# Mutational analysis of a minibinder against a GspH/FimT family protein

The site on this GspH/FimT family protein from Enterobacterales poses a mixed chemical problem. Its strands and loops place hydrophobic side chains among acidic and basic ones, so a binder must cover nonpolar surface without stranding the nearby charges. The starting design, a 66-residue minibinder, met this surface with two helices. All structures and outcomes described here were computed, and none was measured in an assay.

Target sequence: FGQQLKALVDYGSDRAVLDGNIVGLVMTADKYRLVTLEDKNGERHWVSLSAGRITTRGDFPPEMHVSLTPQRLAATVTSEPQVLFLPDGEISRFTLALQSRDNAHHFRVVSQG

Starting design: VRRRREYSRRLNQILFSFDDERQKLRREAEKNPGDPEAQRRYAKEFRRAVRRLKRQIRRLLRLFEQ

Predicted structure:
């Protein structure tokens, strides 16, 4: 699972650069999806990022523990992303740490302010 | 709770302001689609807009990091 998540993060960052737009990762305790900002009829919405061959949404394995720093941003708005991929390839907003409790694997996404 | 809503409101303002500027820059570049100078101007202004976006996000995170 860790390699799939890394590929998702890399894809999100690549799409932000390619599109010149902001890509977000929306997470709950058990689900994730990539979103992008779209202007529809004068309103801006976070819409699911569509990719034909790449899985841009899914479920975290039940044994996976997701930690967000700072914690106060987690689960505030289910449609608002907690991780932002910027058009220059940076990942912004906060440090994201993913830990597998069963496998002792750690995956870190560090935002560069 | 009020701080969380204020953070979201400010972040949305920053993101939407960037998107507005991005769309304006794109429309300006599209007026002269084959002009290399228009493309260079777009790239320069876009990089400037991205730097501003990053600065605004960093400042917001510092204010609400407690």

Each step mutated the incumbent, the best design up to that point, and was compared with it. Mutations always refer to the binder.

## Step 1: L15S

L15S, in the first helix, produced a large predicted gain and became the incumbent. Leucine had packed against target I22 and W46, whereas serine touched only W46. Elsewhere, binder L11 reached target W46 and binder Y7 formed a hydrogen bond to the target P81 backbone. The smaller side chain may have let the helix settle more favorably.

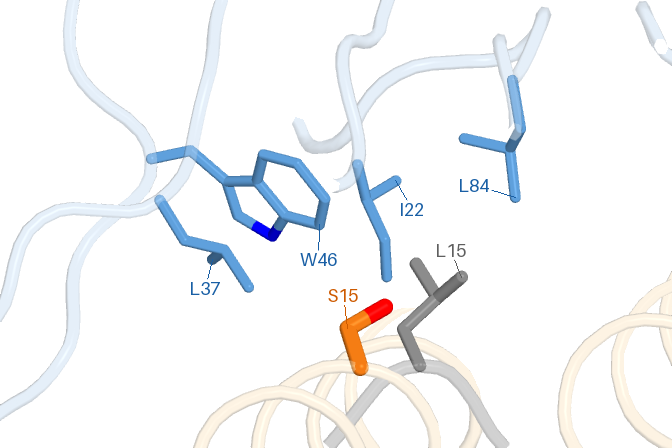
L15S near target I22, L37, W46 and L84, with the old side chain in gray, the new one in orange and target residues in blue. The close-ups each come from a single predicted structure, whose polar contacts are dashed; the description keeps to bonds found in a majority of the models.

## Step 2: S8L

S8L left predicted binding essentially unchanged and was not kept. Serine in the first helix had hydrogen-bonded to target E80; leucine, unable to do so, packed against target Q82. The new contact may have offset the lost one.

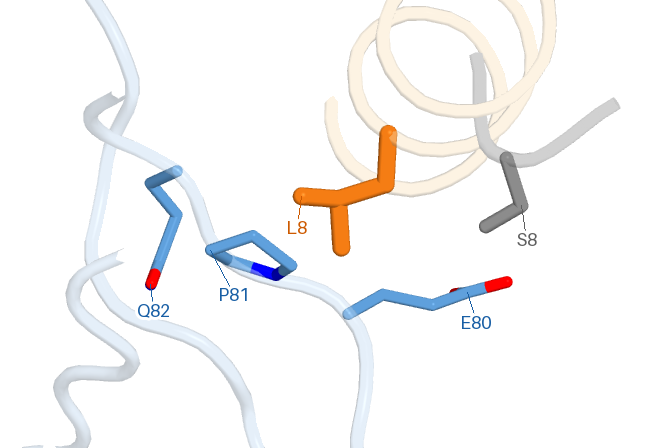
S8L with target E80, P81 and Q82.

## Step 3: L61E

With L61E, in the second helix, the modelled interaction got weaker, and the incumbent stood. Leucine had rested on target Q71. Glutamate formed a salt bridge with target R72 and a hydrogen bond to the target R93 backbone, but binder Y7 and S8 lost their bonds to target P81 and E80. The new pairing apparently did not repay those losses.

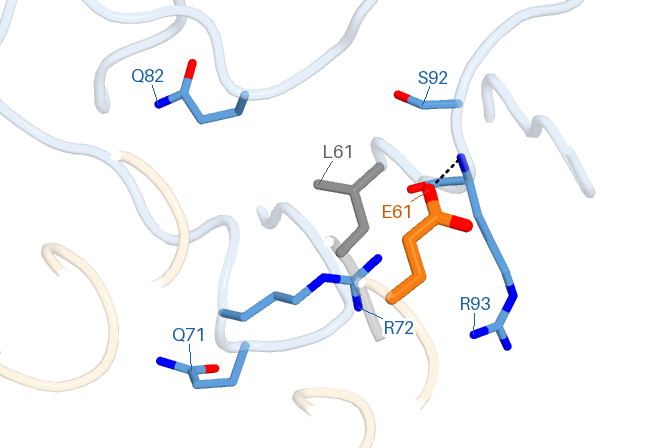
L61E with target Q71, R72, S92 and R93.

## Step 4: E65D

E65D made a poorer predicted binder and was dropped. Near the end of the second helix, aspartate preserved glutamate's salt bridge with target R93 but lost its packing on target P70. Charge alone therefore seemed insufficient at this position.

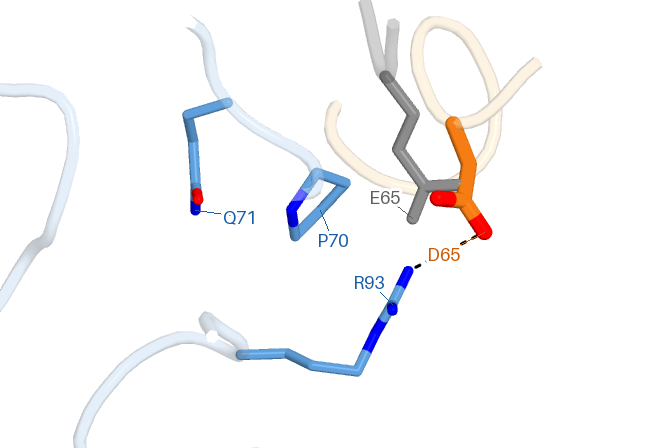
E65D with target P70, Q71 and R93.

## Step 5: R4A

R4A had little effect on predicted binding, so arginine stayed. This early first-helix residue had only grazed target L73 and A75, and alanine lay against target R72. The long, charged side chain appeared to contribute little.

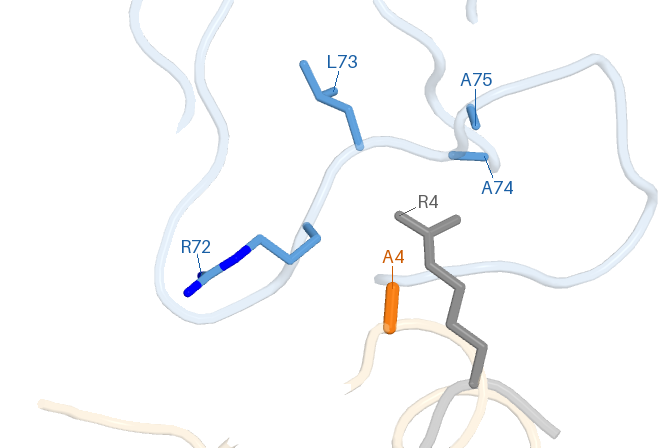
R4A with target R72, L73, A74 and A75.

## Step 6: E65L

E65L was predicted to weaken binding and was discarded. Leucine retained the packing on target P70 but could not form the salt bridge with target R93. Together with E65D, this suggested that glutamate suited the position by supplying both reach and charge.

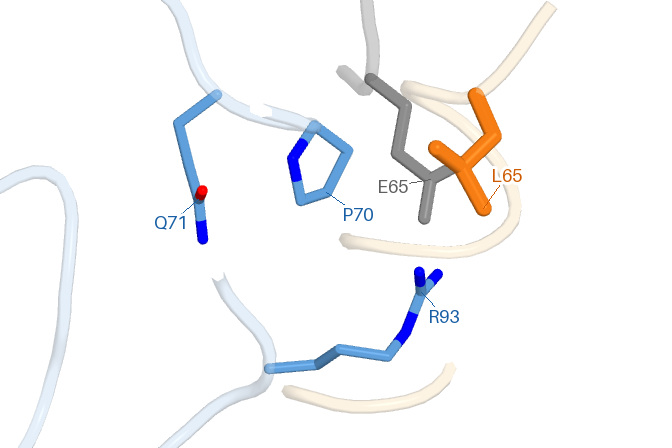
E65L with target P70, Q71 and R93.

## Step 7: R22N, L61F and E65D

Combining R22N, L61F and E65D caused a large predicted loss, and none was kept. In the first helix, N22 hydrogen-bonded to the backbone of target G20, which arginine had only brushed. F61 packed on target R72 and S92 instead of Q71, and D65 paired with target R72 instead of R93. E65D had been unfavorable alone, but the loss could not be apportioned among the mutations.

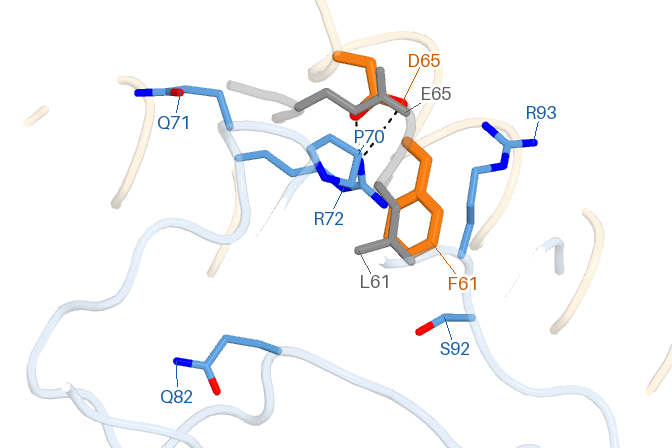
L61F and E65D with target P70, Q71, R72, S92 and R93.

## Step 8: S15M

S15M made a far poorer predicted binder and was rejected. Serine had sat against target W46, but with methionine no reliable binding arrangement emerged, so its contacts could not be assessed. Crowding by the longer side chain was one plausible cause.

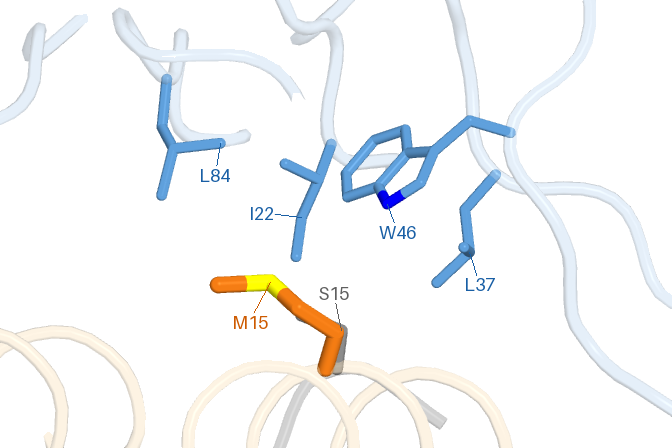
S15M with target I22, L37, W46 and L84.

## Step 9: S15N

The modelled interaction became much weaker with S15N, and serine was retained. Asparagine touched target I22 and L84 as well as W46, while binder L11 lost its packing on target W46 and E80. Leucine, methionine and asparagine had all fared far worse than serine, which pointed to size more than polarity as the constraint.

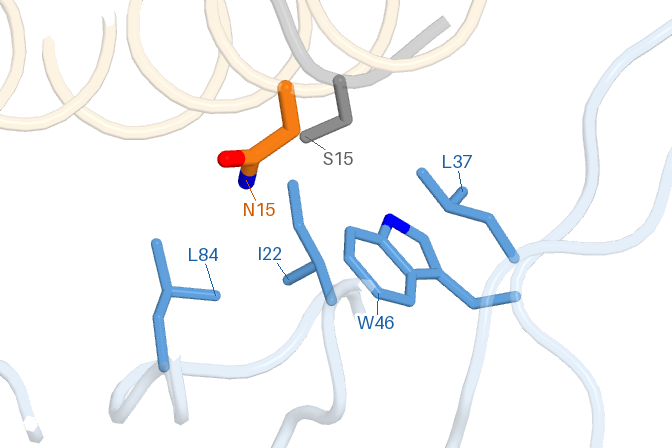
S15N with target I22, L37, W46 and L84.

## Step 10: L11Y, F46T and Q66R

L11Y, F46T and Q66R together brought no clear predicted change and were not adopted. Y11 gave up leucine's contact with target W46 but hydrogen-bonded to the target P81 backbone. In the second helix, T46 lost most of phenylalanine's packing on target G20 and P87. The terminal R66 made no stable contact, whereas glutamine had bonded to the target backbone at L68, P70 and Q71. The binder also shifted on the target, so gains and losses may have cancelled.

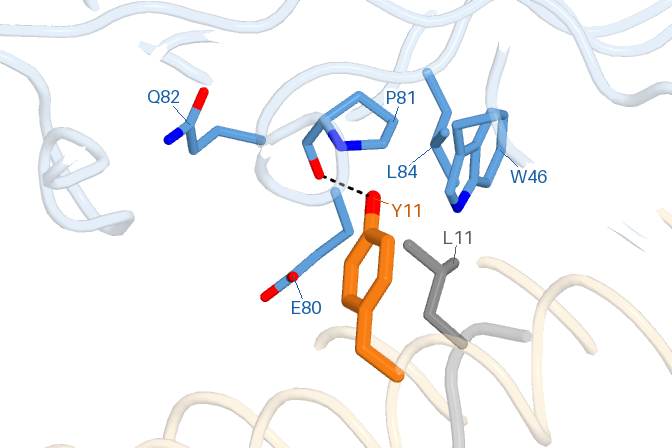
L11Y with target W46, E80, P81, Q82 and L84.

## Step 11: Y7F, L11Q and D19F

Y7F, L11Q and D19F, all in the first helix, were jointly predicted to strengthen binding and gave the new incumbent. F7 lost tyrosine's hydrogen bond to the target P81 backbone and packed on target Q71. Q11 took over that bond, keeping leucine's contact with target L84 but not with W46 or E80.

F19 exchanged aspartate's salt bridge with target R44 for broad packing on target N21, L37, E38, D39 and R44. An aromatic ring can cover the nonpolar parts of such side chains, and removing a negative charge near target E38 and D39 may also have helped. No mutation was tested alone, so the gain belonged to the set.

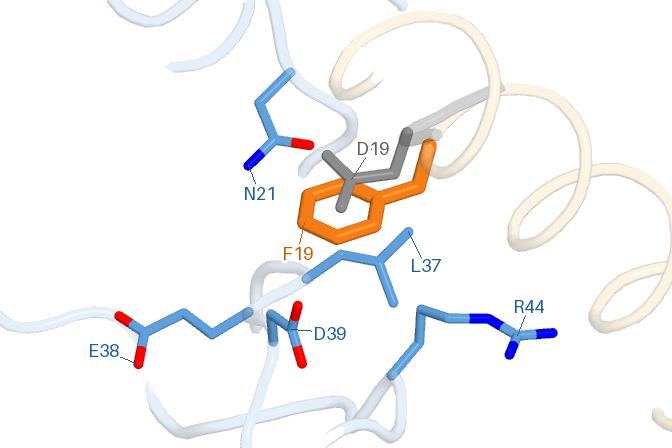
D19F with target N21, L37, E38, D39 and R44.

## Step 12: F16Y

Predicted binding held level with F16Y, which was not carried forward. Like phenylalanine, tyrosine in the first helix packed on target L37 and R44, but it lost the contact with target W46. The added hydroxyl found no hydrogen-bonding partner on the target.

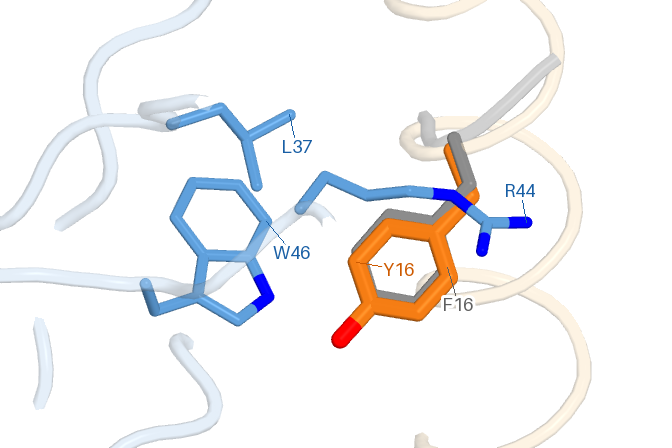
F16Y with target L37, R44 and W46.

## Step 13: R4A

Repeated on the current incumbent, R4A again gave neither a predicted gain nor a loss and was set aside. Arginine now packed on target R72, which alanine scarcely reached. That contact, between like-charged residues, appeared dispensable.

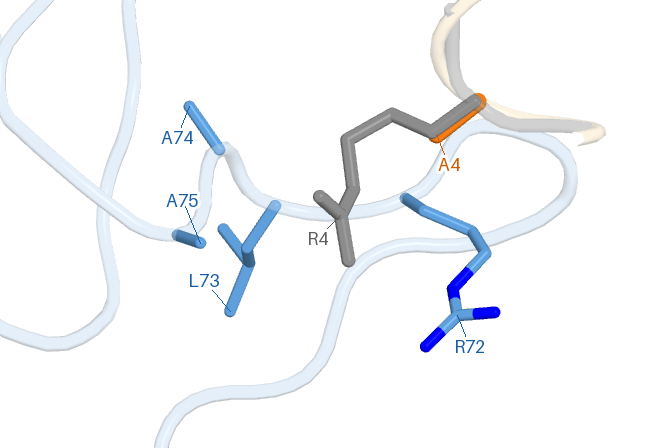
R4A with target R72, L73, A74 and A75.

## Step 14: V1S

V1S yielded a much better predicted binder and became the incumbent. Neither valine nor serine at the N-terminus made a lasting contact with the target, and the only change noted elsewhere was that binder R4 stopped packing on target R72. The contacts did not explain the gain.

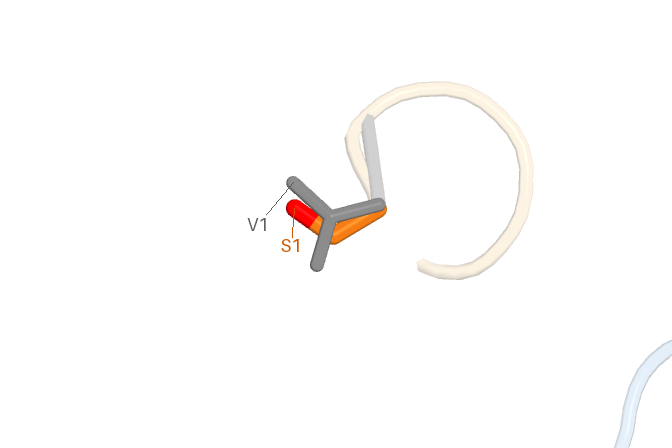
V1S, with no target residue close enough to be drawn.

## Step 15: R4L

R4L made no appreciable difference to the modelled interaction and was not retained. Arginine had skimmed the target loop from R72 to A75, and leucine likewise only grazed target R72 and L73. As with alanine, the position seemed too peripheral to matter much.

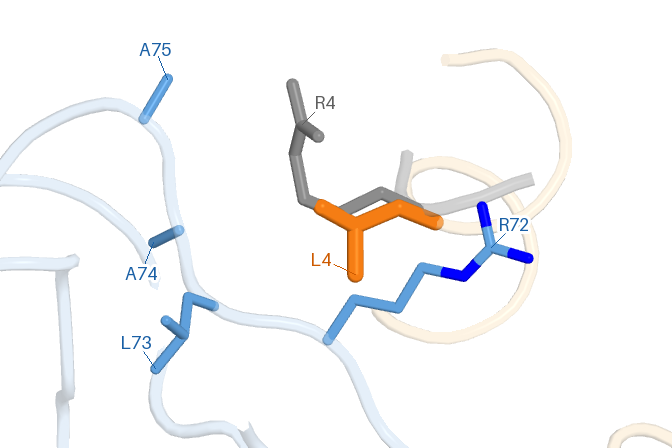
R4L with target R72, L73, A74 and A75.

## Step 16: R58H

R58H, in the second helix, was predicted to bind about as well as the incumbent, which remained in place. A hydrogen bond from histidine replaced arginine's salt bridge with target E90. A polar partner apparently sufficed here without a full positive charge.

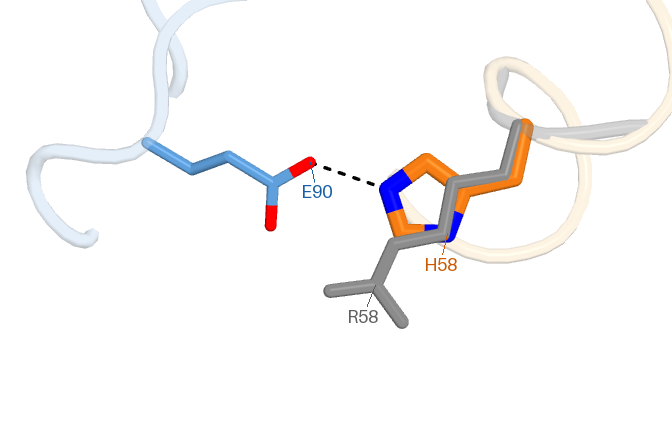
R58H with target E90.

## Step 17: K54R

The modelled interaction stayed about the same with K54R, and lysine was kept. Arginine preserved the second helix's salt bridge with target D88 and its packing on target L86 and E90. Either long, basic side chain seemed to suit this acidic loop.

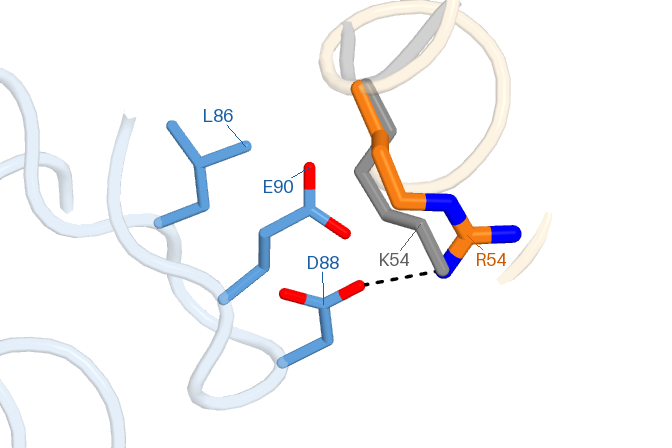
K54R with target L86, D88 and E90.

## Step 18: V50A

V50A was neutral for predicted binding and was not adopted. Valine in the second helix had packed on target P87 and D88, while alanine made only a glancing contact with P87. This packing was apparently not essential.

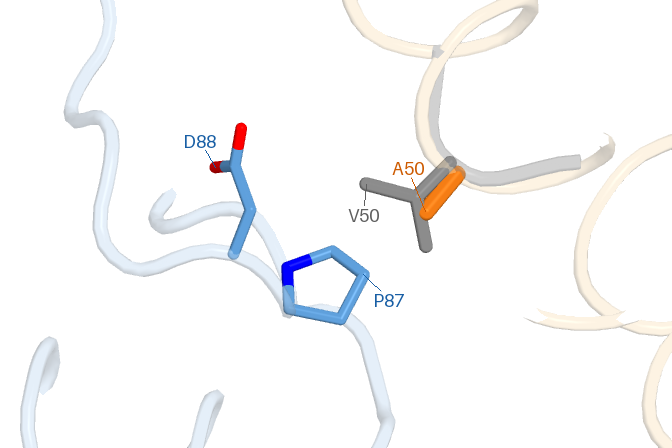
V50A with target P87 and D88.

## Final design

The best design was the incumbent from step 14, carrying V1S, Y7F, L11Q, L15S and D19F. It was a far better predicted binder than the starting design, and its interface was modelled with confidence.

Final sequence: SRRRREFSRRQNQISFSFFDERQKLRREAEKNPGDPEAQRRYAKEFRRAVRRLKRQIRRLLRLFEQ

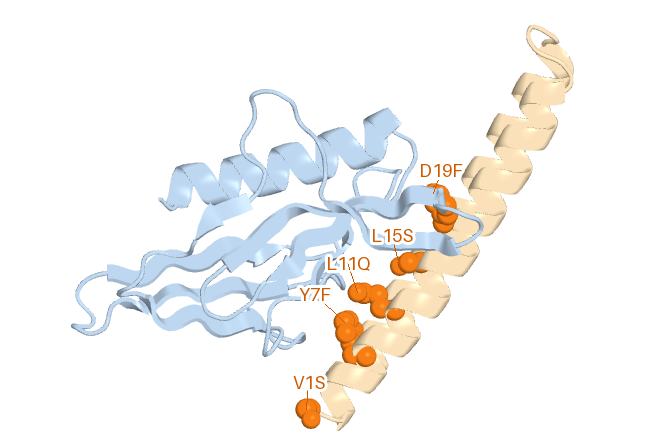
The final complex, with the target in pale blue, the binder in pale orange and side chains that differ from the start as orange spheres.

## What the target wants from a binder

The predictions favored a small side chain at binder position 15, against target W46, with aromatic residues nearby at 16 and 19 covering target L37 and R44. F19 was favored as part of a set with F7 and Q11, the latter bonding to the target P81 backbone. Binder D20 supplied a salt bridge to target R44, while F18 and L53 packed on target I22 and P87, although these binder positions were never varied.

On the second helix, the predictions favored a long acidic residue at 65, reaching target P70 and R93, and leucine over glutamate at 61. They accepted lysine or arginine at 54 and arginine or histidine at 58, facing the acidic loop that holds target D88 and E90. Positions 4, 8 and 50 tolerated the substitutions tried, and serine was preferred at position 1 for no evident structural reason. The changes to avoid, according to the predictions, were enlarging residue 15, shortening or neutralizing E65, and placing an acid at 61, even though it formed a new salt bridge.